Substitutions in a nanobody against a DUF4377 domain-containing protein

The target is a DUF4377 domain-containing protein from Bacteroidota: MKTISNILLFAFFLFFASCKDSEGFLVQETNYIVASSKADCQGIGPQKCYLIKEKNTQDWQYLYSTIIGFKYEEGFEYEVLISEKEIENPPQDSSSIAYTLLKVISKIEKTSENLPN

The starting design is a nanobody (VHH): QVQLVESGGGMVQPGGSLRLSCAASVFTFSFYNMAWVRRAPGKGPEWVSTIDDGDGETYYADSVKGRFTISRDNAKNTLYLQMNSLKPEDTALYYCARGPDGISNSPHPPIDYWGQGTQVTVSS

Co-folded model of the target and the binder:
Amino acid sequence: MKTISNILLFAFFLFFASCKDSEGFLVQETNYIVASSKADCQGIGPQKCYLIKEKNTQDWQYLYSTIIGFKYEEGFEYEVLISEKEIENPPQDSSSIAYTLLKVISKIEKTSENLPN
Amino acid sequence: QVQLVESGGGMVQPGGSLRLSCAASVFTFSFYNMAWVRRAPGKGPEWVSTIDDGDGETYYADSVKGRFTISRDNAKNTLYLQMNSLKPEDTALYYCARGPDGISNSPHPPIDYWGQGTQVTVSS
């Protein structure tokens, strides 16, 4: 039950969620547009992906990672500022990027255009 | 180098249970979607279940829904598959796999890392 004792349980839950903010090197802070709907995508199996694009680009891209701190609602197109931190992996593996929400710049009820399908 | 080591397979009678484990090392486990894939004799790979990296949302193939439970322990870098009510058609080599990460132009990017598999045999 998530609604009772919310402050202590919520704070404790947020502390564990913050453990995904591993120490790393800030690569960049990027403004993204997040589409009004997620898309079907195929990781190892079926899943849903955010559709994102940089402001002033036309093509939607699939995001397979979570955005830490982001509470997504279907039916809204967002402009968000995202922190991208490189998390060092051992040699011979590529580095991972942690995506953290810094700010919701806008949240507009609309259907995004040109969605892939 | 990335390693995924599956264990917990074995022989079991129909209706039985097994719990598979996958020990992951050499990467930030909590940042990746993880999955189980199986290969039955004479068949190609079949996706079984996925658990995402965020809030741990889980997904199942229709053939295992209600019988199998995927879970993860990020503190131990371990992926699990609890398999209940096993059927002969569940007989397969079970692999742990690391899912794609980050941004892609493709709705089906290639899969980078697999384990060697653990055998599950369900026979009466």

Every structure here is computed, and each statement about binding is inferred from those models, with nothing measured. Numbering is sequential along each chain, without an antibody scheme, and residues belong to the binder unless marked as the target's.

The nanobody lays its CDR3 loop along target Y62 and Y64, pairing backbone with backbone, while I103 rests among target Y32, I52, Q61 and Y99. A35, W47, A97 and I111 surround target I44. CDR1 reaches target I87, N89, S96 and A98, and R98 forms a salt bridge with target D93.

1. What follows from D to Q at position 101, where the aspartate hydrogen-bonds to target S65? Prediction: The substitution is strongly beneficial and is carried forward. Q101 bonds to the backbone of target I97, probably helped by its longer reach and an amide that can donate a hydrogen bond. Elsewhere, D53 engages target S65 and T66, and Y59 bonds to the backbone of target K48.

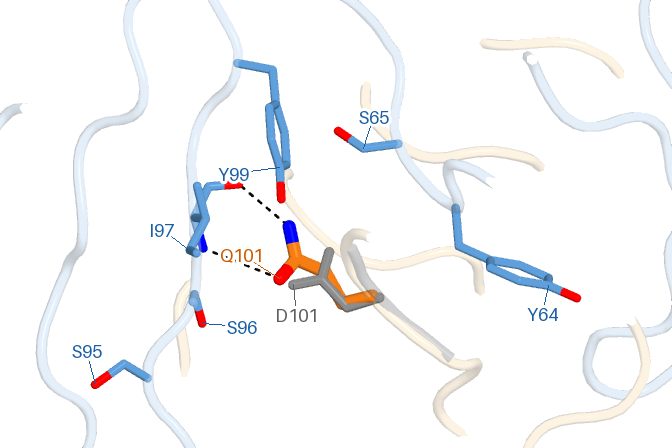
D to Q at position 101 near target S65 and I97, with the old side chain gray, the new one orange and target residues blue. These views use one predicted model apiece and draw its polar contacts as dashes; the discussion ignores those that don't recur across predictions.

2. F31 lies against target I87, S96, I97 and A98, and G102 pairs with the backbone of target Y64. What happens with F to W at position 31 and G to V at position 102? Prediction: Modelled affinity decreases sharply, and design 1 stays. No reliable binding arrangement emerges. A branched valine may crowd the backbone pairing, or tryptophan may be too bulky.

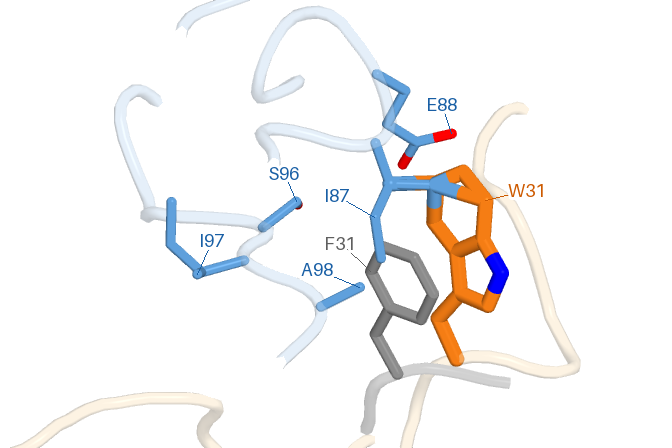
F to W at position 31, with target I87, S96, I97 and A98.

3. How does a design fare with F to Y at position 31, Y to F at position 32 and Q to N at position 101? F31 covers the patch around target A98, Y32 bonds to target N89 and S96, and Q101 to target I97. Prediction: The combination is deleterious. F32 lacks the hydroxyl for tyrosine's bonds, and the R98 salt bridge and Y59 bond disappear. These losses may explain the result, since N101 still reaches target I97.

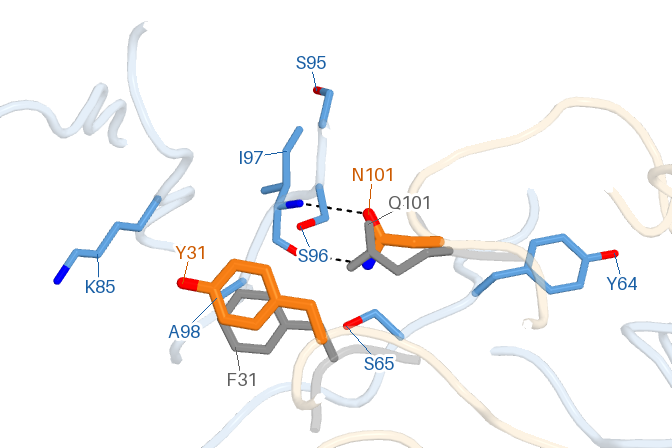
F to Y at position 31 and Q to N at position 101, with target S96, I97 and A98.

4. A35 touches target I44, and D53 hydrogen-bonds to target S65 and T66. What do A to I at position 35 and D to S at position 53 do? Prediction: Computed affinity decreases relative to design 1. I35 makes no lasting contact, S53 only grazes target T66, and A97 leaves target I44. Serine is probably too short, while isoleucine may distort the hollow that receives target I44.

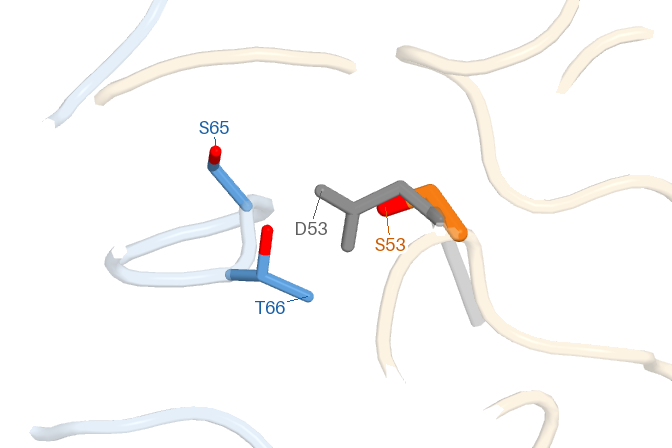
D to S at position 53, beside target S65 and T66.

5. What about D to T at position 53 and G to Y at position 102, replacing residues bonded to target S65 and T66 and to the backbone of target Y64, respectively? Prediction: The pair is strongly deleterious. The binder cannot be placed with confidence, so contacts offer no explanation. As in design 2, glycine 102 is replaced, which suggests little room there without proving it.

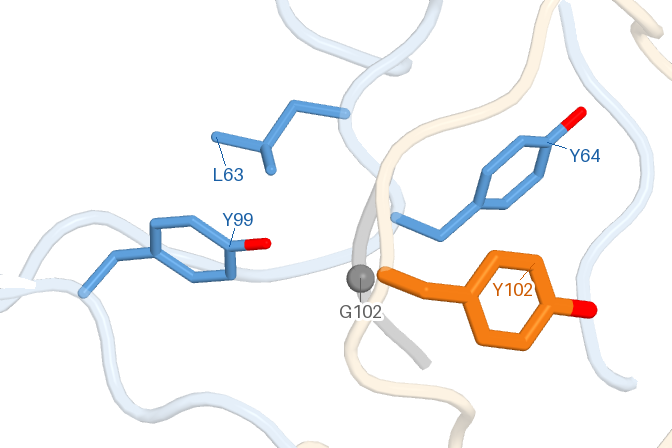
G to Y at position 102, with target L63, Y64 and Y99.

6. With F31 on the patch around target A98 and D53 bonded to target S65 and T66, what comes of F to Y at position 31 and D to N at position 53? Prediction: Expected affinity decreases, leaving design 1 in place. Y31 keeps the same neighbors, but N53 holds only target T66, and N33 loses its bond to target Q47. Aspartate's carboxylate may suit these target hydroxyls better, though the tyrosine could also contribute.

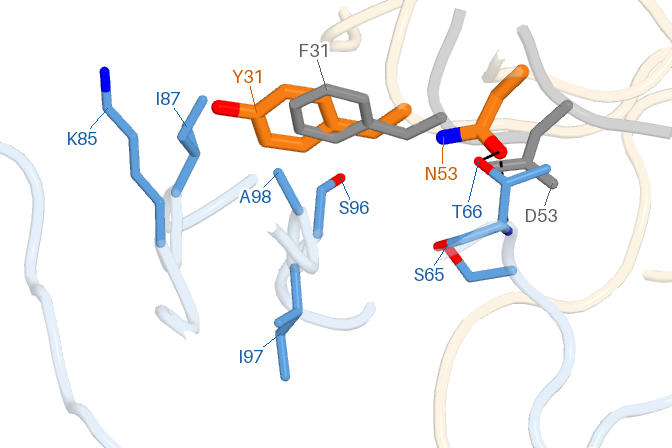
F to Y at position 31 and D to N at position 53, with target S65, T66, I87 and A98.

7. N33 bonds to target Q47, D53 bonds to target S65 and T66, and P100 sits against target G43 and Y64. What is the effect of N to H at position 33, D to Y at position 53 and P to I at position 100? Prediction: Modelled affinity decreases greatly. No dependable complex results, so the cause is uncertain. Larger rings may crowd the polar contacts, and removing proline may loosen CDR3.

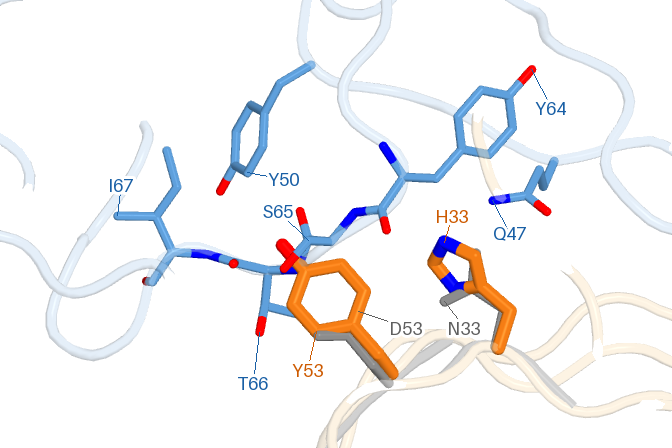
D to Y at position 53 and N to H at position 33, laid onto the earlier design's pose near target Q47, S65 and T66.

8. What results from T to Y at position 28, A to F at position 97 and S to Y at position 106? T28 skims target I87 and N89, A97 touches target I44, and the S106 backbone bonds to target Y64. Prediction: The set is neutral and is not kept. Y28 meets target I87 and F97 stays on target I44, while Y106 only brushes target Y62 and Y64. Added packing may offset the lost bond.

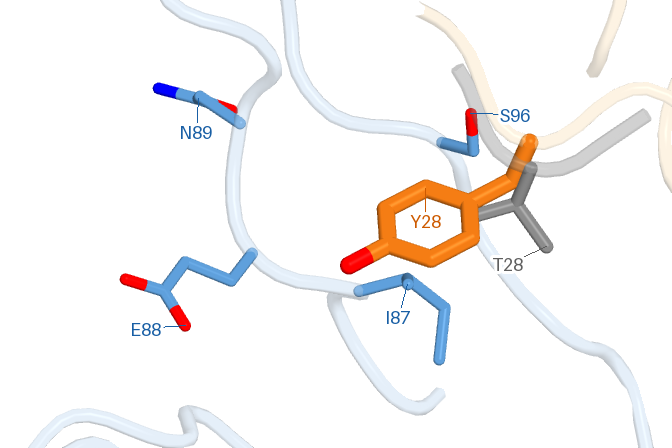
T to Y at position 28, near target I87 and N89.

9. I103 nestles among target Y32, I52, Q61 and Y99, while P107 contacts target Q42, Y62 and Y64. How do I to F at position 103 and P to N at position 107 compare? Prediction: Computed affinity increases, making this the best design so far. F103 also reaches target L63, and N107 adds target C41 while preserving the backbone bonds. Fuller contact at either position could account for the gain.

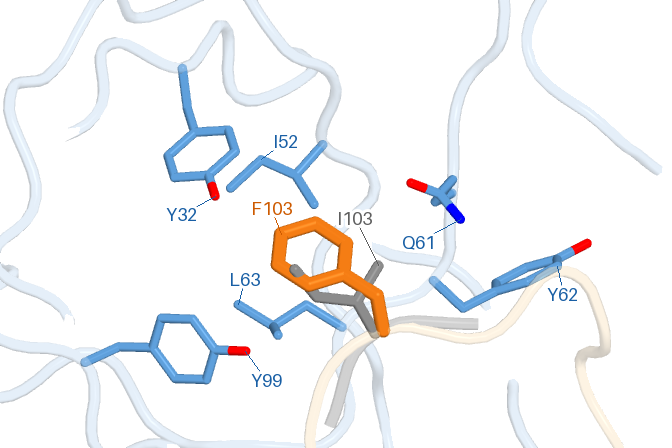
I to F at position 103, among target Y32, I52, L63 and Y99.

10. What follows from D to N at position 53, Q to N at position 101 and F to I at position 103? D53 now bonds to target T66, Q101 bonds to target S65 and I97, and F103 fills the pocket beside target L63. Prediction: Together they are strongly deleterious, and design 9 stays. N53 keeps only its bond to the backbone of target T66, N101 loses target S65, and I103 loses target L63. Several small losses plausibly add up.

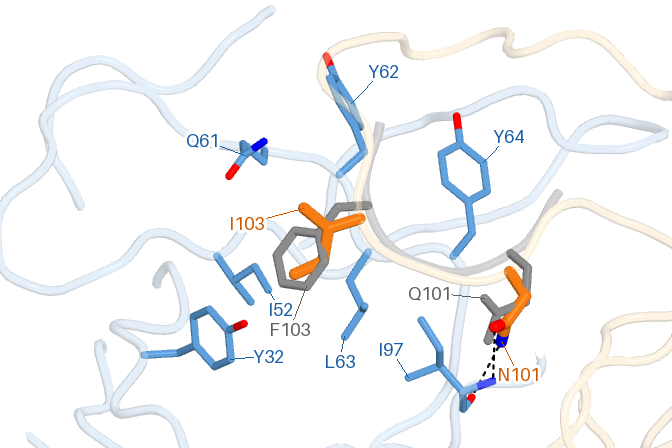
F to I at position 103 and Q to N at position 101, with target I52, L63 and I97.

11. F31 rests on target S96, I97 and A98, and N105 bonds to target Q61. What happens with F to L at position 31 and N to S at position 105? Prediction: Expected affinity is essentially unchanged, so design 9 remains. L31 retains target S96 and A98, while S105 gives up the bond. Renewed contacts elsewhere, including the salt bridge from R98 to target D93, may compensate.

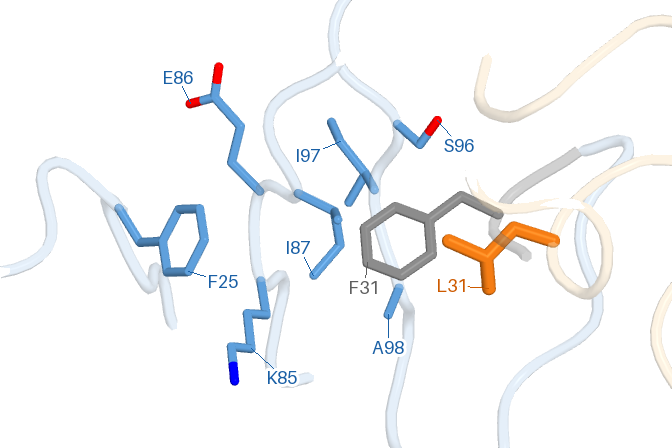
F to L at position 31, beside target S96, I97 and A98.

12. How does a design fare with F to L at position 31, D to L at position 52 and F to I at position 103? F31 covers target S96 to A98, D52 hardly reaches target T66, and F103 occupies the pocket beside target L63. Prediction: The combination is beneficial and becomes the best design so far. L52 lies against target Q47, L31 keeps only target A98, and I103 gives up target L63. Replacing a little-used charge with a packing surface may help, but no design tests that substitution alone.

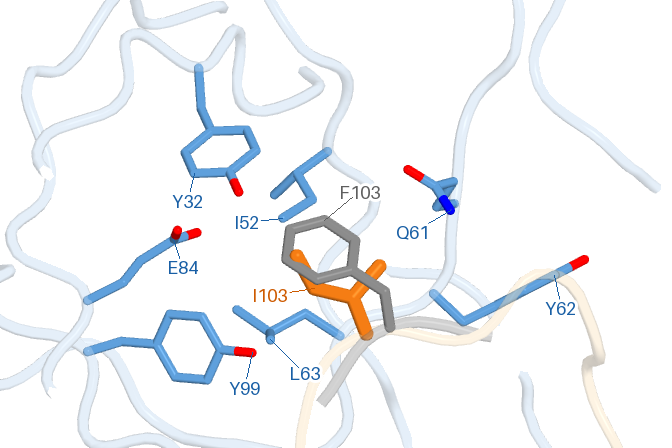
F to I at position 103, among target Y32, I52, Q61 and Y99.

13. L31 touches target A98, and G99 grazes target I44. What do L to Q at position 31 and G to L at position 99 do? Prediction: Modelled affinity decreases steeply from design 12. Q31 shifts to target S96 and L99 meets target Q42, while A35 leaves target I44 and N33 loses its bond to target Y64. Bulk at 99 may displace the target loop, and glutamine may suit the nonpolar patch poorly.

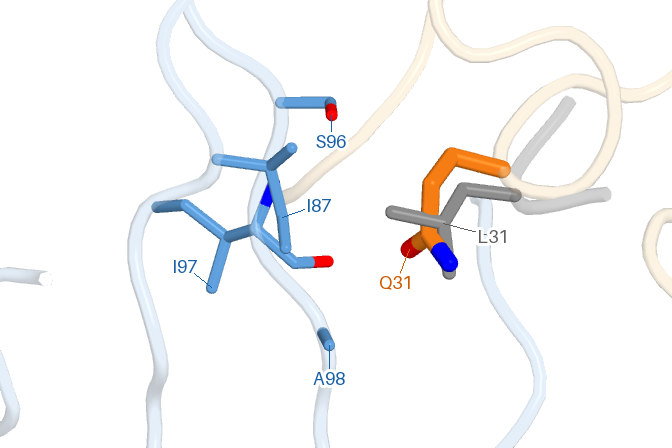
L to Q at position 31, near target S96 and A98.

14. What about L to F at position 31 and S to Q at position 104? L31 contacts target A98, while S104 pairs with the backbone of target Y62 and leans on target Y64. Prediction: The pair is neutral, and design 12 stays. F31 adds target I87, and Q104 keeps serine's contacts, probably because backbone pairing here depends little on the side chain.

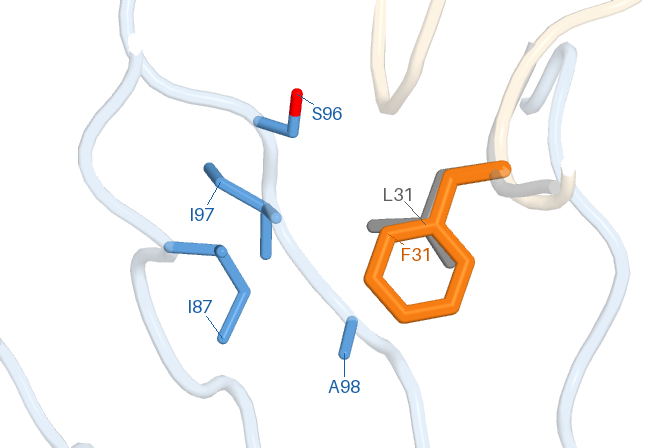
L to F at position 31, with target I87 and A98.

15. L52 and Y59 touch target Q47, Y59 bonds to the backbone of target K48, and D53 engages target S65 and T66. What comes of L to K at position 52, D to N at position 53 and Y to F at position 59? Prediction: The set is strongly deleterious. K52 bonds to target Q47 and K48, but F59 loses tyrosine's bond and N53 leaves target S65. Those losses, or added positive charge near target K48, may outweigh the new bonds.

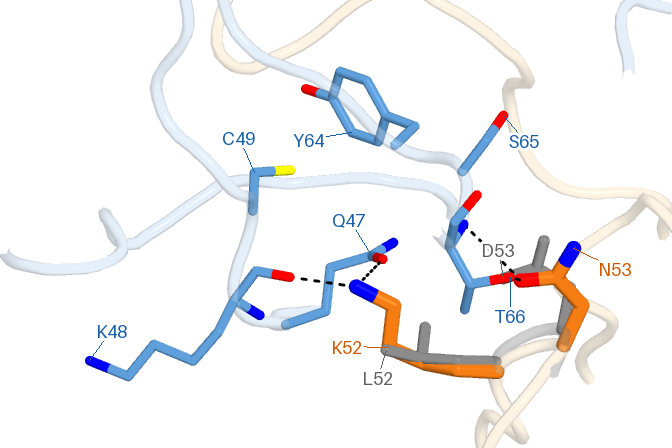
D to N at position 53 and L to K at position 52, with target Q47, K48, S65 and T66.

16. What is the effect of G to Q at position 54, where glycine makes only glancing contact with target T66? Prediction: The substitution is neutral and is not carried forward. Q54 reaches target T66 and I68, but the added contact may only repay the cost of ordering a flexible side chain.

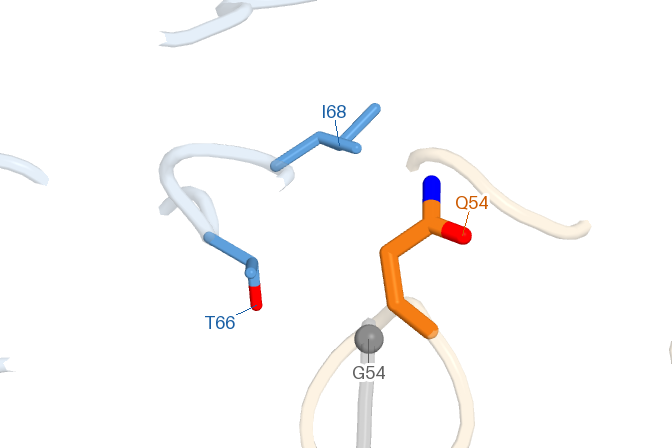
G to Q at position 54, beside target T66 and I68.

17. V26, A35 and H108 touch target P90, I44 and Q42, respectively. What results from V to L at position 26, A to T at position 35 and H to Y at position 108? Prediction: Computed affinity decreases. T35 and Y108 keep their partners, but L26 drifts from the target and W47 loses target I44. As in design 4, a branched residue at 35 may disturb that hollow, although its effect is not isolated.

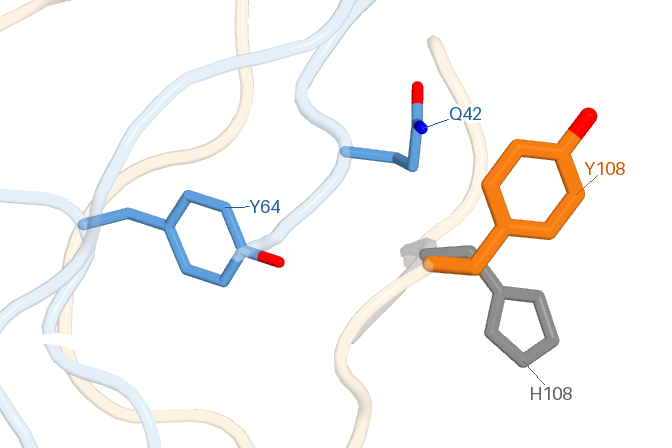
H to Y at position 108, with target Q42 and Y64.

The best design overall is design 12, with predicted affinity far above that of the start. It carries F to L at position 31, D to L at position 52, D to Q at position 101 and P to N at position 107: QVQLVESGGGMVQPGGSLRLSCAASVFTFSLYNMAWVRRAPGKGPEWVSTILDGDGETYYADSVKGRFTISRDNAKNTLYLQMNSLKPEDTALYYCARGPQGISNSNHPPIDYWGQGTQVTVSS

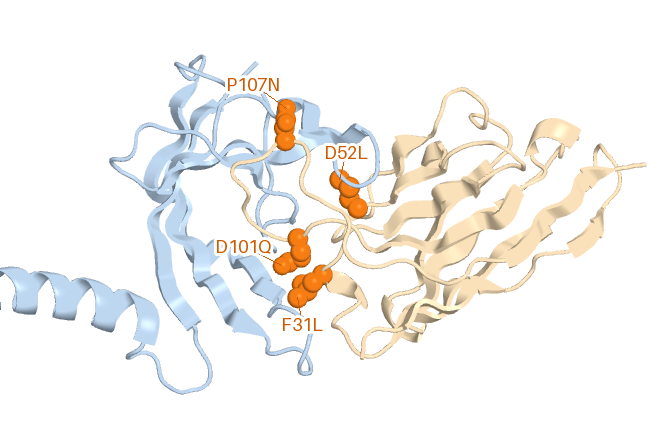
The whole final complex, with the target pale blue, the binder pale orange and side chains that differ from the start as orange spheres.

The predictions favor a CDR3 whose backbone pairs with target Y64, Y62 and Q42 through positions 102, 104 and 107. Glutamine at 101, bonding to the backbone of target I97, is the only gain traced to a single substitution. Isoleucine or phenylalanine suits the largely hydrophobic pocket at 103, and leucine or phenylalanine suits 31. The favored CDR2 offers leucine at 52 to target Q47, aspartate at 53 to target S65 and T66, and tyrosine at 59 to target K48. Y32 supplies another hydrogen bond, and A35, W47, A97 and I111 give target I44 a nonpolar seat.

The predictions disfavor designs that put bulk at glycines 99 and 102, branch the side chain at 35, replace D53, remove the hydroxyl at 32 or 59, or place tyrosine, tryptophan or glutamine at 31. Each of these cautions rests on combined substitutions, with the most consistent evidence pointing toward keeping aspartate at 53.